# Mutating a nanobody against laminin subunit alpha

The starting design was a 112-residue nanobody modelled against loops of laminin subunit alpha from Eumalacostraca. Nothing here was measured: all structures and outcomes were computed predictions.

Target sequence: MCASGYHGKATKGTPYDCLICACPLPSKTNNFAESCDFLDDGQSIRCDCKEGYVGERCEHCAAGYYGQPEILGQRCQPCQCNENINPNDLDACDYITGHCLTCLNNTYGNACERCAPGYFGDAIALKNCEHHCLAYQHTWSQDI

Starting nanobody: EVQLVESGGGLVQAGGSLRLSCVASGITLGSRGQAWYRQPPGNERDWVATIVRGRIQYADSVKGRFTVSRDNAKNTLYLQMNSLEPEDTATYYCWDQRRRIWGQGTLVTVSS

Residues are numbered sequentially along each chain, without an antibody scheme. In the binder's CDR3, Gln97 hydrogen-bonded to the target's backbone, Arg98 paired with target Asp89 and Asp91, and Arg100 lay against target His60 and Tyr95. CDR2 met the region around target Leu101, while binder Tyr37, Trp47, Trp95 and Trp102 together covered target Ile96, Thr97 and His99. Each trial mutated the best design so far, called the parent sequence.

1. The predicted outcome of R98H with R100K was a large loss of binding. The binder's Arg98 had formed salt bridges with target Asp89 and Asp91, and its Arg100 had hydrogen-bonded to the backbone of target Cys61. Mostly neutral histidine and lysine both lack arginine's broad guanidinium group, so either could have been responsible. The variant had no reliable pose.

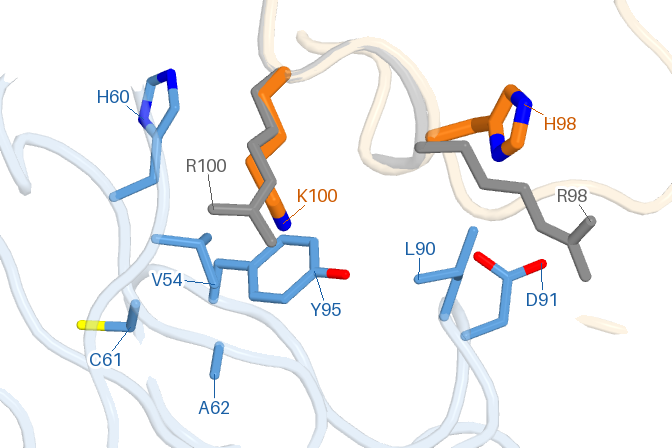
R98H and R100K overlaid on the parent pose, with old side chains gray, new ones orange and target residues, including Asp91 and Tyr95, blue. In every panel, a dashed line is a polar contact in that particular model; only those that persist from model to model count as bonds in the text.

2. In the presence of Q97N, predicted binding appeared greatly diminished. Binder Gln97 had hydrogen-bonded to the backbone of target Leu90, Cys93 and Tyr95. Asparagine is one carbon shorter and may have fallen short in this parent, though the variant could not be placed with confidence.

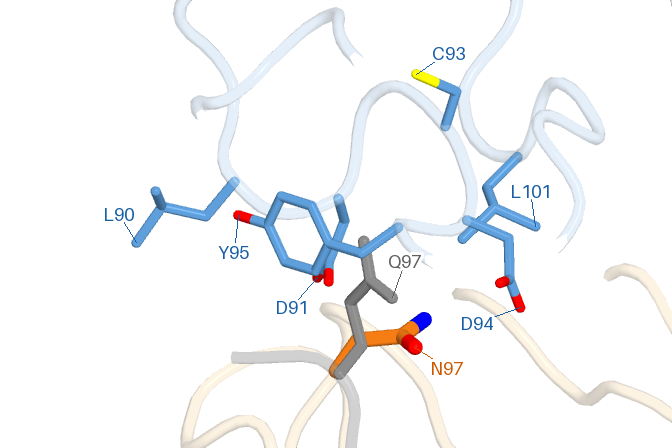
Q97N overlaid on the parent pose, beside target Leu90, Cys93 and Tyr95.

3. Here G33A with V52I raised predicted binding. Binder Ile52 kept valine's contacts with target Asp91 and Leu101, and Ala33 in CDR1 grazed both, whereas glycine had grazed only Asp91. Binder Arg32 also gained a salt bridge to that aspartate. The added carbons may have improved the fit, but neither mutation can be credited alone. Both entered the parent sequence.

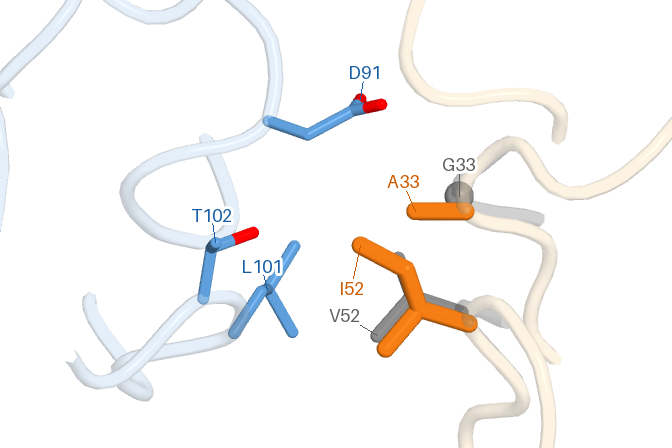
G33A and V52I beside target Asp91, Leu101 and Thr102.

4. In simulations, the R100N variant bound far less favorably than the parent sequence. Binder Arg100 had rested against target His60 and Tyr95, hydrogen-bonding to that tyrosine and the Cys61 backbone. Asparagine was probably too short to span these partners, and no dependable pose emerged.

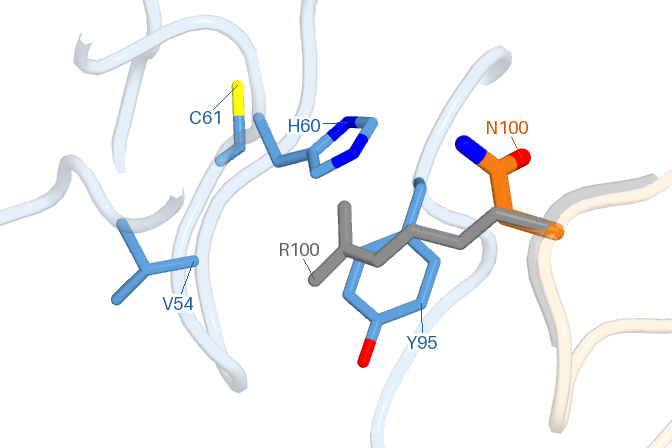
R100N overlaid on the parent pose, near target His60, Cys61 and Tyr95.

5. When T50S and R100A were introduced, predicted binding declined sharply. Serine removed a methyl group from binder Thr50, which had touched target Leu101, while alanine removed most of the side chain that had reached target His60 and Tyr95. Either loss could explain why the variant had no convincing placement.

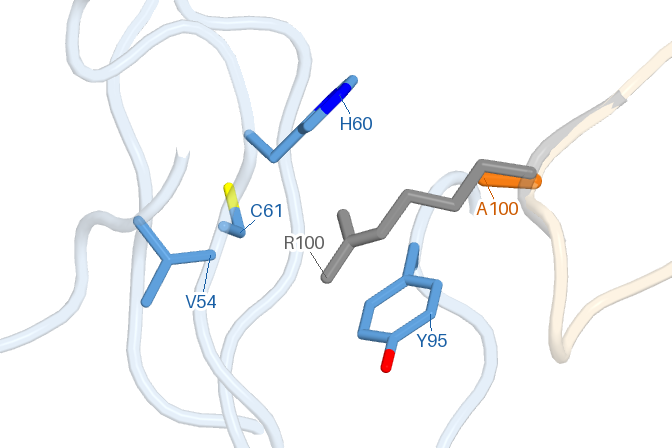
R100A on the parent pose, near target Val54, His60 and Tyr95.

6. Grafting I52L and R100T onto the parent sequence greatly loosened its predicted grip. Leucine moved the branch point of a side chain lying against target Asp91 and Leu101, and threonine lacked arginine's reach toward target Cys61. The pose was uncertain, but trial 4 suggests that losing the arginine could have sufficed.

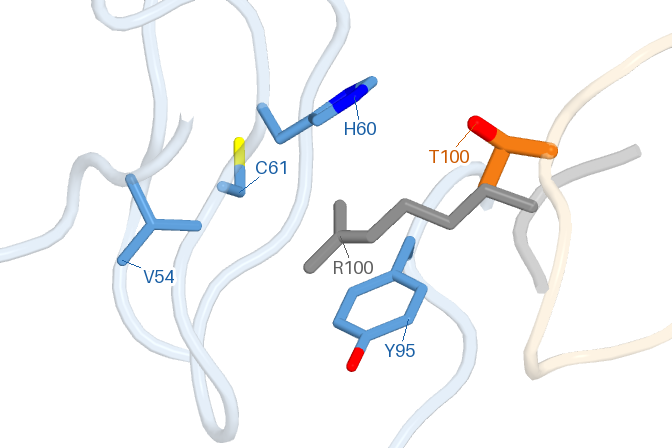
R100T on the parent pose, beside target His60, Cys61 and Tyr95.

7. The predicted outcome of R32K was a loss of binding. Binder Arg32 had formed a salt bridge with target Asp91, which lysine only brushed, and the hydrogen bond from binder Arg100 to target Tyr95 also disappeared. Positive charge alone was apparently insufficient without arginine's length and shape.

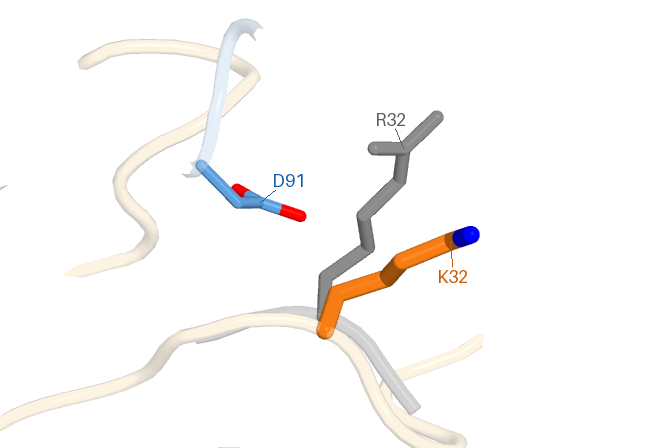
R32K beside target Asp91.

8. In the presence of I52R and R53N, modelled binding appeared much weaker. Binder Arg53 had no stable target contact in this parent, whereas Ile52 lay against target Asp91 and Leu101. A long, charged side chain beside that leucine seems the likelier problem, but the mutations were not separated and the pose was unresolved.

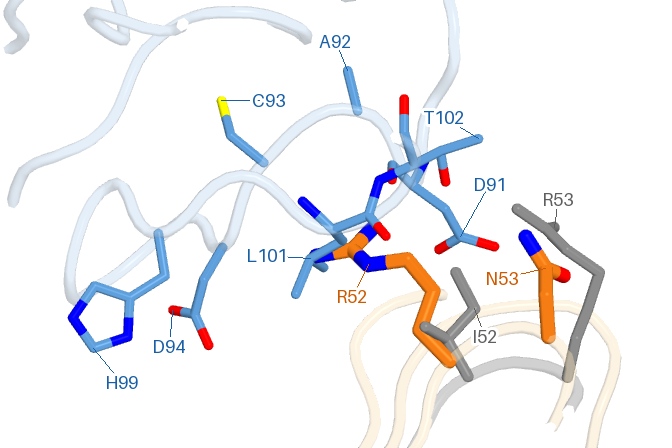
I52R and R53N overlaid on the parent pose, near target Asp91, Leu101 and Thr102.

9. Here Q97I with R100Y lowered predicted binding steeply. Isoleucine's side chain could not replace glutamine's hydrogen bonds to the target backbone, and tyrosine put a rigid ring where flexible arginine had met target His60 and Tyr95. Either change may have unseated the binder, which had no reliable placement.

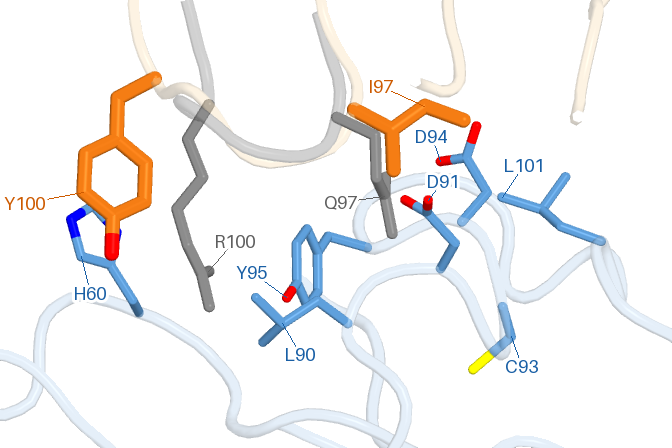
Q97I and R100Y on the parent pose, beside target His60, Cys93 and Tyr95.

10. In simulations, the T50V variant bound far less favorably than the parent sequence. Binder Thr50 had rested on target Leu101, which should also suit the similarly sized valine, yet no trustworthy pose emerged. The contacts do not explain this; the hydroxyl may have mattered within the nanobody.

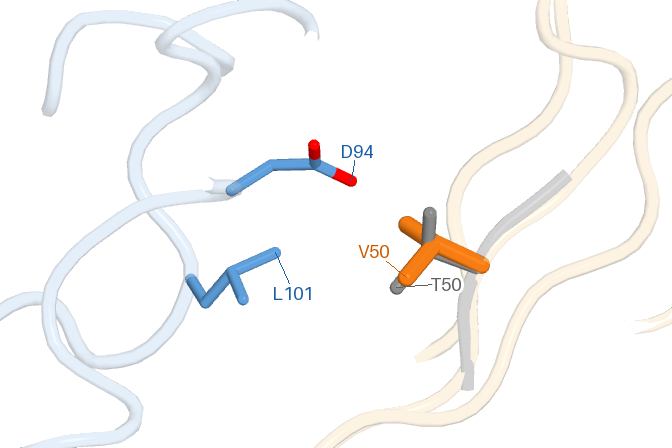
T50V on the parent pose, near target Asp94 and Leu101.

11. When R32S and R100K were introduced, predicted binding declined greatly. Serine could not keep the salt bridge to target Asp91, and lysine probably could not reproduce arginine's hydrogen bonds to target Cys61 and Tyr95. The variant's placement was uncertain, as was each mutation's share of the loss.

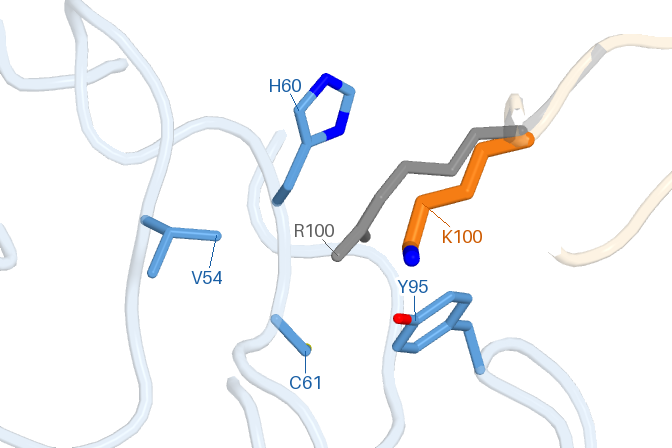
R100K overlaid on the parent pose, near target His60, Cys61 and Tyr95.

12. Grafting Q97W onto the parent sequence severely loosened its modelled grip. Glutamine's slim amide had bonded to the backbone of target Leu90, Cys93 and Tyr95. A bulky indole probably could not fit that loop, and no clear pose was found.

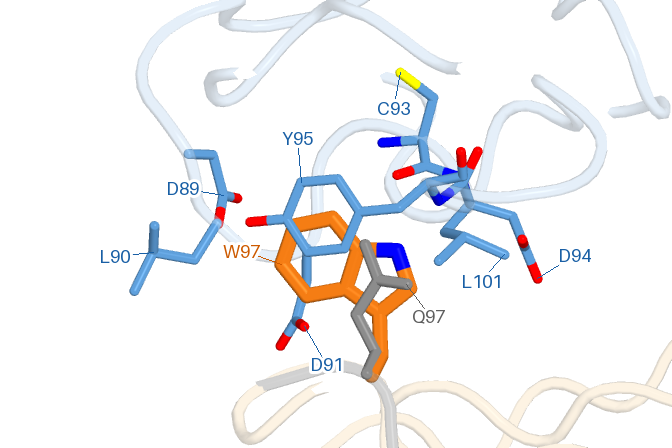
Q97W on the parent pose, beside target Leu90, Asp91 and Tyr95.

13. The predicted outcome of Q97E was a large loss of binding. Glutamate kept glutamine's shape but could not donate side-chain hydrogen bonds to the target backbone. Its negative charge may also have been repelled by target Asp91 and Asp94, though there was no dependable pose to confirm this.

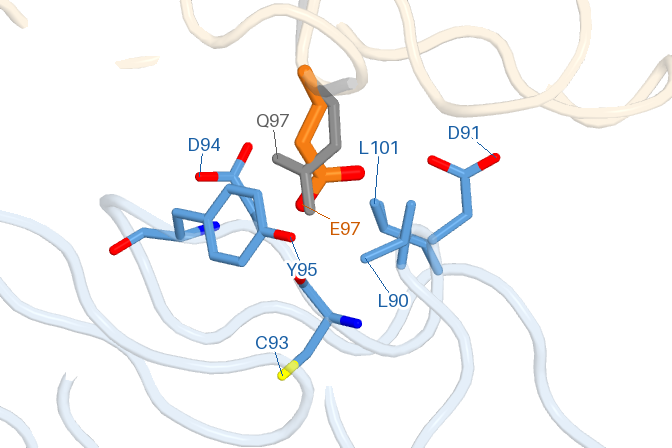
Q97E on the parent pose, near target Asp91, Cys93 and Asp94.

14. In the presence of Q97N, predicted binding appeared enhanced. Binder Asn97 kept the hydrogen bonds to the backbone of target Cys93 and Tyr95, traded the Leu90 bond for one to Asp91, and rested against Asp94. Target Asp91 also gained a backbone hydrogen bond from binder Arg98, while losing its contacts with binder Arg32 and Ile52. The same mutation had fared badly in trial 2, so its benefit depended on G33A, V52I or both, perhaps through a shift in how the target loop sat. Q97N joined the parent sequence.

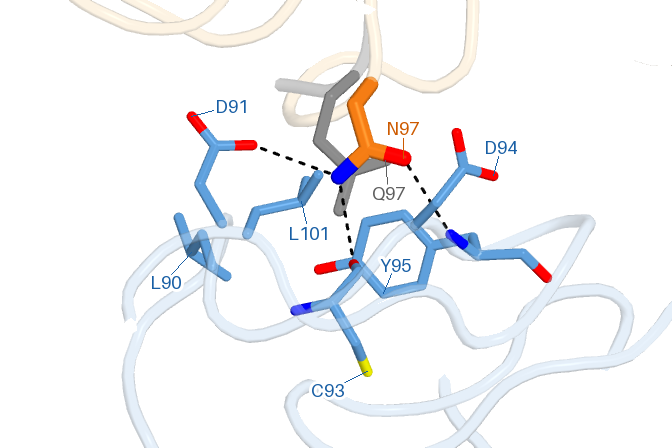
Q97N beside target Asp91, Cys93, Asp94 and Tyr95.

15. Here A33V lowered predicted binding sharply. The backbone hydrogen bond from binder Ala33 to target Asp91 gave way to valine pressing against Asp91 and Leu101. Binder Arg98 gained a salt bridge to that aspartate, but binder Arg55 lost its bond to the backbone of target Cys100. Valine may have crowded the site, outweighing the new contacts.

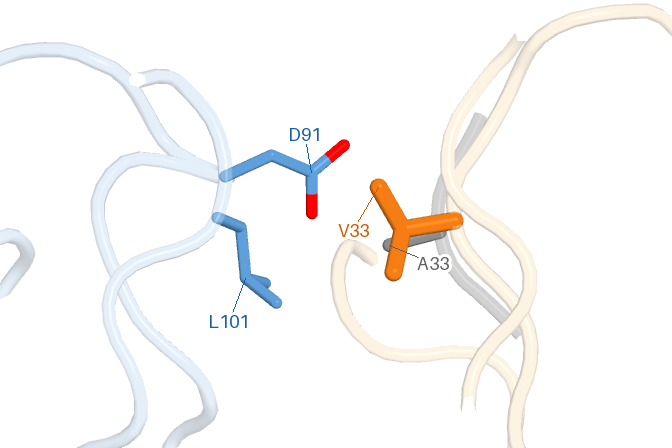
A33V beside target Asp91 and Leu101.

16. In simulations, the variant with N97Y and R100L bound far less favorably than the parent sequence. Tyrosine replaced the small amide bonded to target Asp91, Cys93 and Tyr95, and leucine could not supply arginine's hydrogen bonds to target Cys61 and Tyr95. Either could account for the lack of a settled pose.

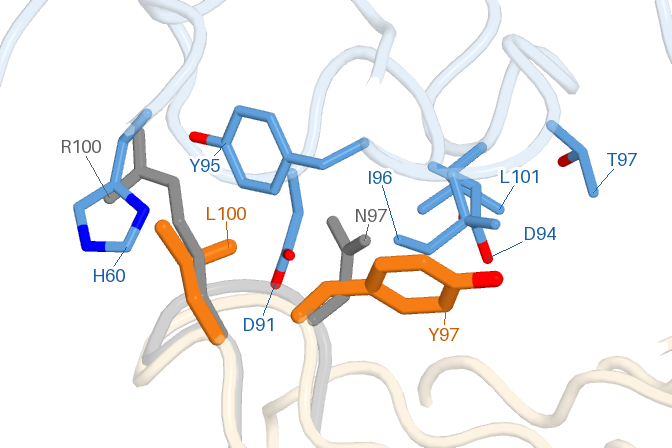
N97Y and R100L overlaid on the parent pose, near target His60, Asp91 and Tyr95.

The best design carried G33A, V52I and Q97N. Its predicted binding was far better than the starting design's, and its interface was modelled with moderate confidence.

Final nanobody: EVQLVESGGGLVQAGGSLRLSCVASGITLGSRAQAWYRQPPGNERDWVATIIRGRIQYADSVKGRFTVSRDNAKNTLYLQMNSLEPEDTATYYCWDNRRRIWGQGTLVTVSS

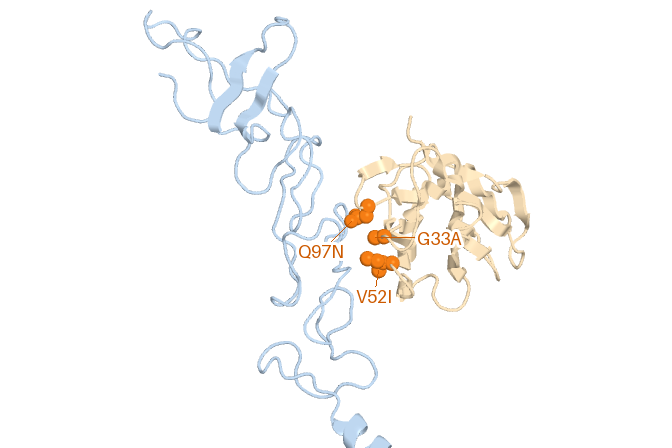
The final complex, with the target pale blue, the binder pale orange and the side chains changed by G33A, V52I and Q97N as orange spheres.

The predictions favored a binder that offered hydrogen bonds to the target loop from Asp91 to Tyr95. Binder position 97 needed a neutral amide, with asparagine preferred only once Ala33 and Ile52 were present. Binder position 100 favored arginine reaching target His60, Cys61 and Tyr95: every variant that replaced it fared far worse, although only R100N tested this alone. Near target Asp91 and Leu101, the favored binder had a small alanine at 33 and a hydrophobic isoleucine at 52, and it retained Arg32 and Thr50. Binder Arg55, Arg98 and the aromatic residues over target Ile96 and Thr97 also carried the interface, but none was tested singly. The predictions argued against a bulky ring or negative charge at binder position 97, and against assuming that mild-looking mutations such as R32K, A33V and T50V are harmless.